# Designing a nanobody against UPF0342 protein PRVXT_000759

The target is UPF0342 protein PRVXT_000759 from Proteinivoraceae, or possibly one domain of it: MNVYDYAHKLVKAFKESDDYQQYKEVSEKIKSDSSSVKMLKDFRKKNFELQKLQMQGKEPSQEQMEQIQKLFETISLNKDIETFLMLEQRIGQTMSDIQKIIGDGIKLEFNPLEEEDASSQ

The starting nanobody, numbered sequentially along its chain, is: QVQLVESGGGSVQAGGSLRLSCAASGKHTSDYNFGWFRQAPGKEREGVAALNRILGLTYYADSVKGRFTVSLDNAKNTVYLQMNSLKPEDTALYYCAAGHLLKGKLFSTSGAEYWGQGTQVTVSA

Backbone model:
């Protein structure tokens, strides 16, 4: 079995996980409810604007930070959105863990832009 | 079911720097936001810095803005607090705290479910 066969098996295992299955299920519930879609879109647009400011080294105002926090609390009262956000975070962590396993196990000396640590030197 | 272990505290002269670390372990650490609190002698425990993973935003108390930076290394499950331009007023016991991702207020002690044991930071004039 070659490396590409194992990569497909990894994808299959990921898709069979409880977190992924629940994520798909709740995503369909949100898609079918225009009010939930609108709430999630409004939240993400405002959240992205503030993330962009911090990435540019600018600090959002205290009012902006309070507004996004209040919006976050409000949308999380919707149980489907709450479940979606939790599962998205868990899936993201699983992806990060997989990337670490691969990166730690397969060290390529041709990556000069890799952050300095003892193992990469 | 989350355990938090702080390290990196110590003594430093005013204007110096310290970097605190908080190693998180246990079940479903990805379900939690992390923050730093501090308690000076005779004072209430107060929020210092926090990172909201859903929002992807960092929050700071006014007294530390521009001097402290909170960050998270997901691969190590470790939260850092870089403290620069330290002042004697920063002298305190510093705690790492974890609160549920969608619940609790970031700077409120009532929003924290798990606490570390604390690491002492002492800043001499």
């Amino acid at each position: 079995m070659n490396v590409y066969d194992y990569a497909h098996k990894l994808v299959k295992a990921f898709k069979e996980s409880d977190d992924y299955q629940q994520y798909k299920e709740v995503s369909e519930k949100i898609k079918s409810d225009s009010s939930s879609v609108k709430m999630l879109k409004d939240f993400r647009k405002k959240n992205f604007e503030l993330q962009k400011l911090q990435m540019q080294g600018k600090e959002p105002s205290q009012e902006q930070m309070e507004q996004i926090q209040k919006l976050f609390e409000t949308i999380s009262l919707n149980k489907d959105i709450e479940t979606f956000l939790m599962l998205e975070q868990r899936i993201g962590q699983t992806m990060s863990d997989i990337q670490k396993i691969i990166g730690d196990g397969i060290k390529l000396e041709f990556n000069p832009l890799e952050e300095e640590d003892a193992s990469s030197q | 079911q989350v355990q938090l272990v702080e390290s990196g505290g110590g003594s430093v002269q005013a204007g110096g720097s310290l970097r605190l670390s908080c190693a998180a372990s246990g079940k479903h650490t990805s379900d939690y936001n992390f923050g730093w609190f501090r308690q000076a002698p005779g004072k209430e425990r107060e929020g210092v810095a926090a990172l909201n993973r859903i929002l992807g935003l960092t929050y700071y108390a006014d007294s530390v803005k521009g001097r402290f930076t909170v960050s998270l290394d997901n691969a190590k499950n470790t939260v850092y607090l870089q403290m620069n331009s330290l002042k004697p007023e920063d002298t305190a016991l510093y705690y790492c705290a974890a609160g549920h991702l969608l619940k609790g207020k970031l700077f409120s002690t009532s929003g924290a479910e798990y606490w570390g044991q604390g690491t002492q930071v002492t800043v001499s004039a």

All structures and outcomes here come from computation, and no affinity has been measured.

Step 1. The nanobody takes three swaps: R to Q at position 53 in CDR2, and L to F at 102 and G to T at 104 in CDR3. R53 hydrogen-bonds to target Q93, L102 lies against target F72, E82 and M86, and G104 has no lasting contact. The variant ranks better and becomes the best design so far. Q53 hydrogen-bonds to target Q89 instead, F102 adds target S76 and L85 to the leucine's contacts, and T104 grazes target Q69. The ring plausibly covers this largely nonpolar patch more fully, but no single swap can take the credit.

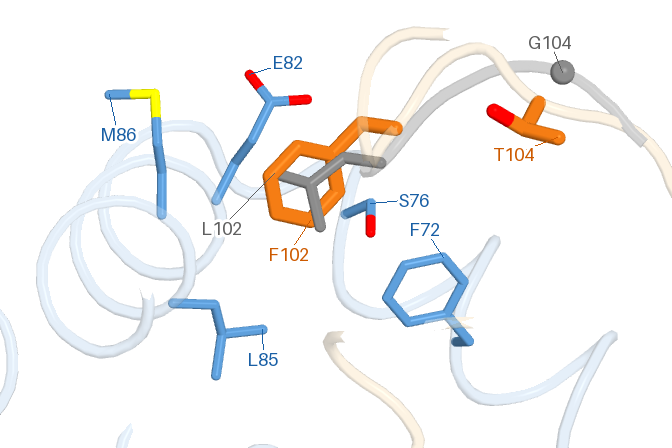
L to F at 102 and G to T at 104 with target F72, S76, E82, L85 and M86, showing old side chains in gray, new ones in orange and target residues in blue. Here and below, any dashes link polar atoms that lie close in one sampled model; a bond that most other predictions lack is treated as absent in the text.

Step 2. Next is F to Y at position 102, where the ring rests on target F72, S76, E82, L85 and M86. Computed binding goes down, so F102 stays. Tyrosine keeps only F72 and E82, while binder N74 and L101 lose contacts with target Q93 and Q89, respectively. The added hydroxyl probably fits poorly here and shifts the ring off L85 and M86.

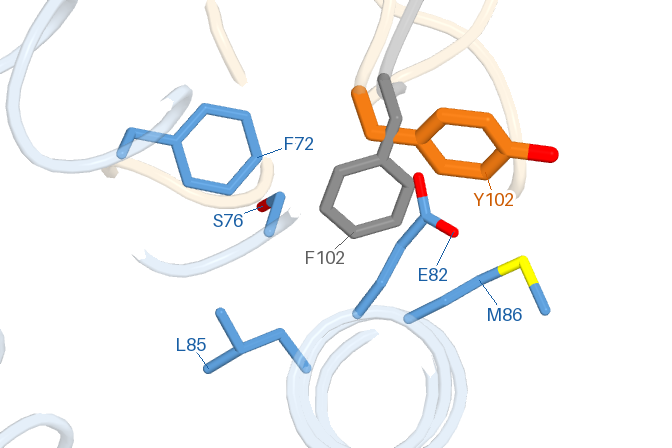
F to Y at 102, with target F72, S76, E82, L85 and M86.

Step 3. This step combines L to R at position 55, T to R at 58 and T to I at 104. In CDR2, L55 touches target F43 and F72 and its backbone hydrogen-bonds to target N47 and Q51, while T58 hydrogen-bonds to target Q54. T104 only brushes target Q69. The variant ranks far worse, and all three swaps are dropped. No reliable binding arrangement emerges, so there are no new contacts to read. A charge in the leucine's nonpolar site is a reasonable suspect, but the swaps cannot be separated.

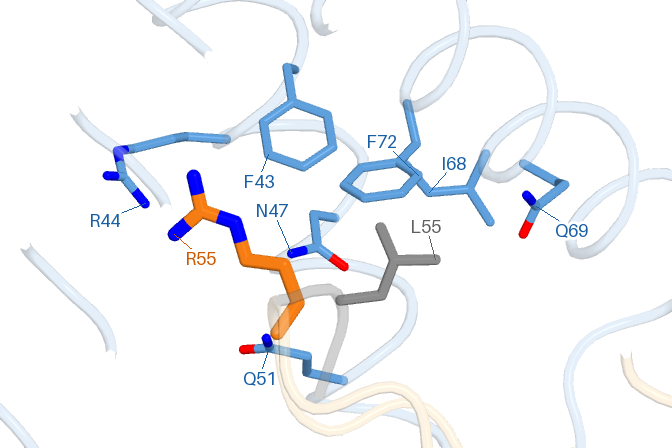
L to R at 55, with the variant laid onto the earlier design's pose, near target F43, N47, Q51, I68 and F72.

Step 4. The swap is A to Y at position 112, a CDR3 residue with no consistent target contact. The modelled interface improves, and this becomes the best design so far. The tyrosine does not engage the target either. Elsewhere, binder I54 reaches target Q89, the backbone of binder T104 hydrogen-bonds to target Q69, and binder N74 trades its backbone hydrogen bond with target Q93 for a side-chain one. An effect on loop shape is possible, though the contacts do not establish a cause.

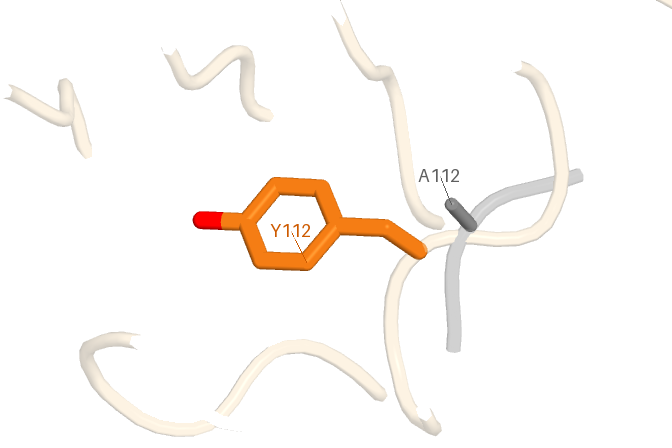
A to Y at 112, with no target residue close enough to draw.

Step 5. Back in CDR2 comes L to P at position 55. The leucine now sits among target F43, I68 and F72, its backbone bonded to target N47 and Q51. The variant is predicted to bind much more weakly and is set aside. Proline touches N47 and Q51 but keeps only the Q51 hydrogen bond and leaves the nonpolar cluster. Binder I54 moves from target F72 to F43, and binder L57 and Y59 both lose target M65. With little reach and no backbone NH, proline seems to unseat the loop, and a few new contacts elsewhere do not compensate.

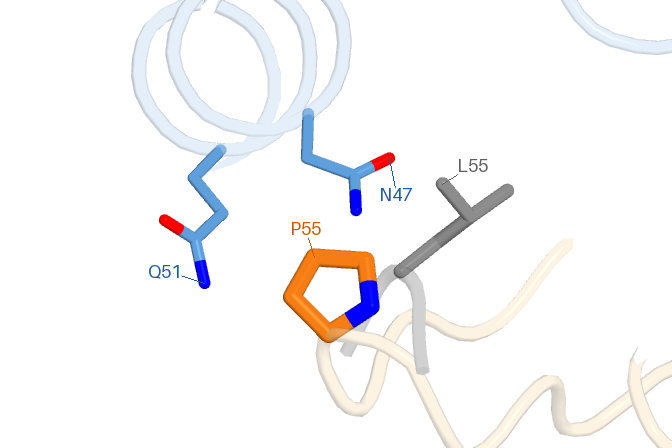
L to P at 55, with the old binder laid onto the new pose, beside target N47 and Q51.

Step 6. Here the swap is F to K at position 102, whose ring contacts target F72, E82, L85 and M86. It is expected to reduce affinity and is not kept. Lysine forms a salt bridge with E82, but it comes close to the like-charged target K79 and gives up F72, L85 and M86. As with tyrosine, nonpolar coverage appears to be worth more here than an added polar group.

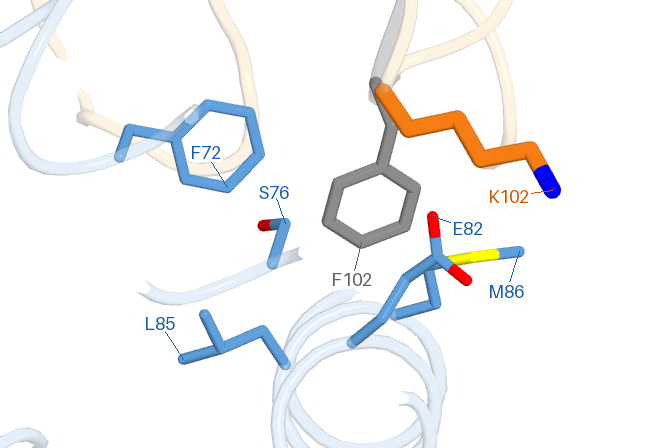
F to K at 102, with target F72, S76, E82, L85 and M86.

Step 7. Q to P at position 53 replaces a side chain that both leans on target Q89 and hydrogen-bonds to it. This ranks worse, and Q53 remains. Proline still touches Q89, but the hydrogen bond is gone. Binder L55 also loses target I68, and binder T104 and K105 lose target Q69. The cost probably reflects both the missing amide and a constrained backbone.

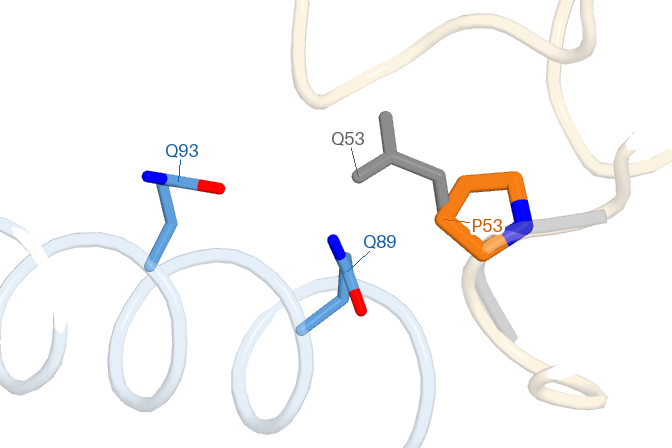
Q to P at 53, with target Q89 and Q93.

Step 8. The next swap is Y to A at position 59, a CDR2 residue lying against target M65. Computed binding falls sharply, so the tyrosine stays. Alanine makes no persistent contact. Binder L55 loses its backbone bond to target N47 and binder L57 loses target Q51, while binder H28 and S30 in CDR1 pick up target R90. That pattern suggests the tyrosine helps hold the whole loop in position.

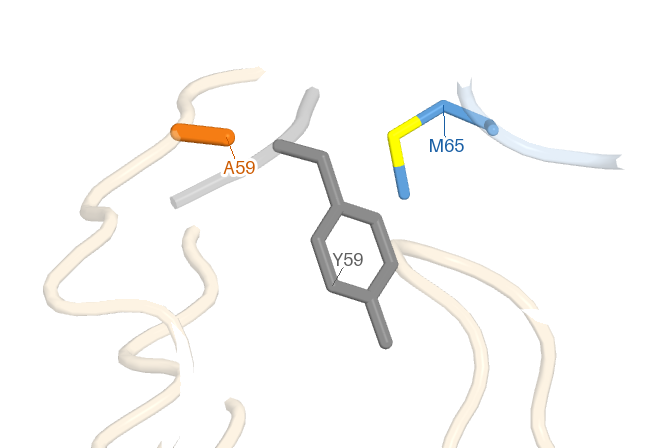
Y to A at 59, with target M65.

Step 9. G to N at position 56 alters a CDR2 residue that only skims target Q51 and Q54. The ranking is essentially unchanged, and the best design so far keeps its glycine. Asparagine skims the same residues, apparently finding room but nothing useful to hold.

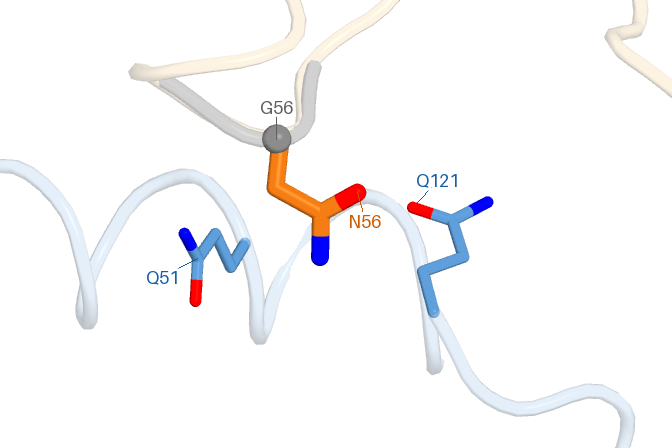
G to N at 56, with target Q51 and Q121.

Step 10. Also in CDR2 is N to H at position 52, where the asparagine makes glancing contact with target Q69 and F72. This variant is predicted to bind more tightly and takes over as the best design so far. Histidine settles against F72. Its flat ring likely offers that aromatic side chain more surface than the small amide does.

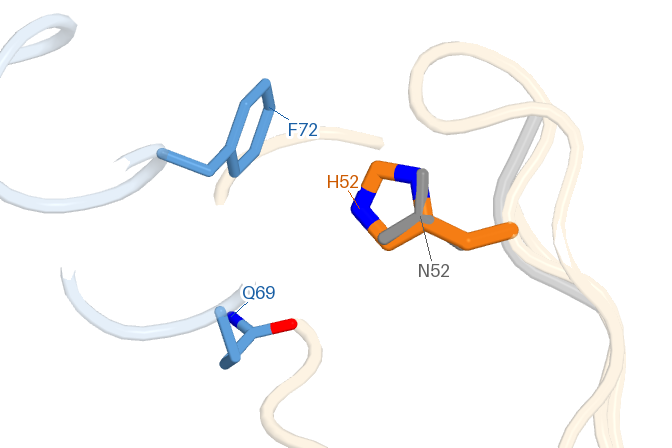
N to H at 52, with target Q69 and F72.

Step 11. L to I at position 57 changes a CDR2 side chain that spans target L50, Q51, Q54 and M65. The modelled interface deteriorates, and L57 is retained. Isoleucine holds Q54 and M65 but loses L50 and Q51. The two residues are isomers, so shape is the likely explanation: branching closer to the backbone seems to suit this site less well.

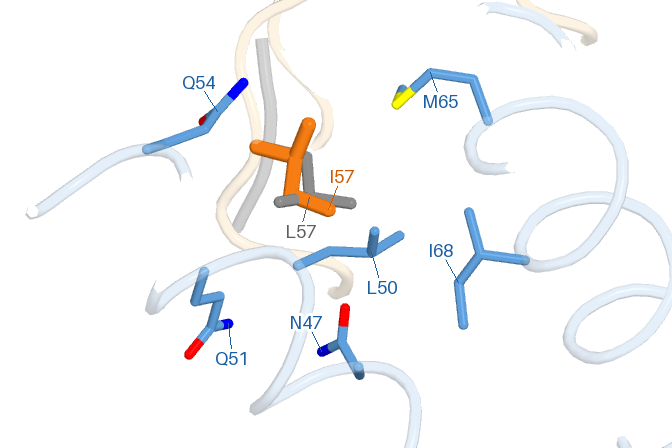
L to I at 57, with target L50, Q51, Q54 and M65 among the residues drawn.

Step 12. The ring resting on target M65 is swapped again, with Y to M at position 59. The result ranks worse and is not carried forward. Methionine still reaches M65, though binder L106 in CDR3 loses that residue and binder I54 loses target Q89. A flexible chain may provide less support than a broad, rigid ring.

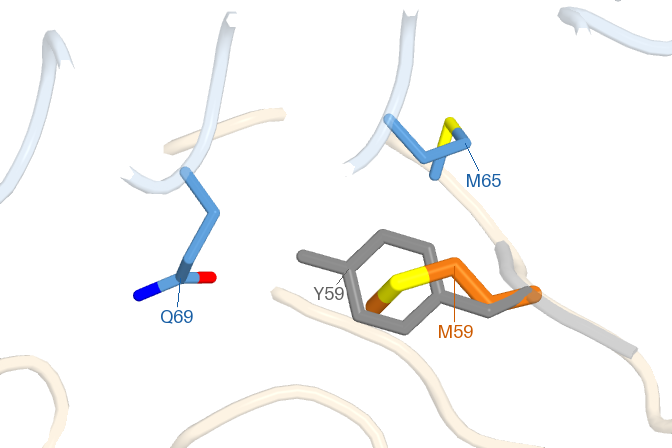
Y to M at 59, with target M65 and Q69.

Step 13. Y to R at position 59 puts a charged side chain in place of the same ring against target M65. Predicted binding weakens, leaving Y59 in place. Arginine maintains the M65 contact but makes no salt bridge with nearby target E59, and binder I54 and L106 lose target Q89 and E66, respectively. Taken with alanine and methionine, this suggests that reaching M65 limits the loss, while the ring's shape adds something more.

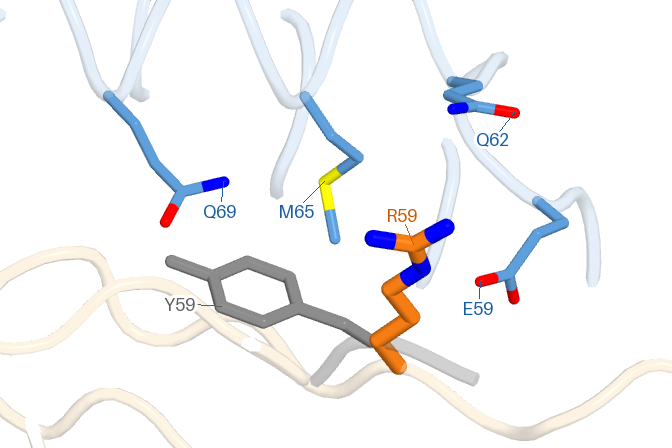
Y to R at 59, with target E59, Q62, M65 and Q69.

Step 14. T to P at position 58 changes a residue whose backbone hydrogen-bonds to target Q54. The swap is expected to lower affinity and is discarded. Proline touches Q54 without the hydrogen bond, and neighboring binder L57 loses Q54 too. The simplest reading is that this position needs the backbone NH that proline lacks.

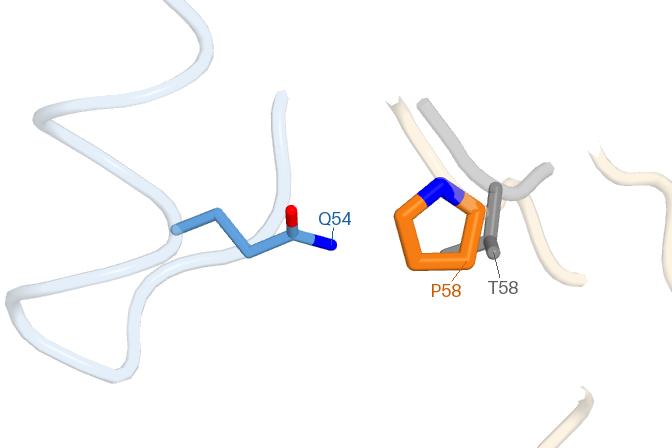
T to P at 58, with target Q54.

Step 15. L to T at position 55 shortens the side chain lodged among target F43, I68 and F72, above a backbone bonded to target N47 and Q51. The variant ranks worse, so the leucine stays. Threonine preserves both hydrogen bonds and the F43 contact but loses I68 and F72, and binder L57 shifts toward I68 and off target Q54. The loss is milder than with proline, which suggests that the backbone bonds and the nonpolar bulk each contribute.

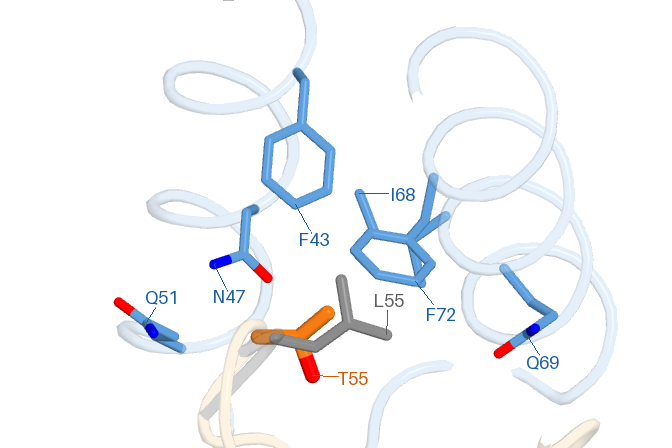
L to T at 55, with target F43, N47, Q51, I68, Q69 and F72.

The best design overall is the one from step 10. It carries H52, Q53, F102, T104 and Y112, ranks far better than the starting nanobody and has a confidently predicted interface. Its sequence is: QVQLVESGGGSVQAGGSLRLSCAASGKHTSDYNFGWFRQAPGKEREGVAALHQILGLTYYADSVKGRFTVSLDNAKNTVYLQMNSLKPEDTALYYCAAGHLFKTKLFSTSGYEYWGQGTQVTVSA

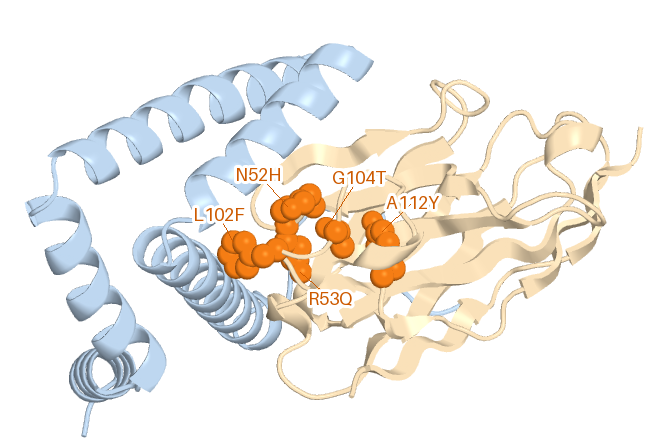
The final complex, with the target in pale blue, the binder in pale orange and the side chains that differ from the start as orange spheres.

The predictions favor a binder that covers the nonpolar surface of the target's helices, chiefly with CDR2. Target F72 is central, contacted by binder H52, I54, L55 and F102. A histidine ring suits binder position 52, and phenylalanine is preferred to tyrosine or lysine at 102, where it also covers target L85 and M86. Leucine is favored at binder 55, against target F43 and I68, and at 57, against target L50 and M65. Binder 59 does best with a tyrosine ring on target M65.

Around that core, the models favor backbone hydrogen bonds from binder 55 to target N47 and Q51 and from binder 58 to target Q54, along with a glutamine at binder 53 to pair with target Q89. Binder Y112 helps without direct contact, and position 56 tolerates asparagine. The salt bridge from binder D31 to target R90 is present in both the starting and final designs, though its value is untested. The predictions argue against proline at binder 53, 55 or 58, beta-branched replacements for the leucines at 55 and 57, removing the ring at 59, and trading nonpolar coverage for a salt bridge at 102.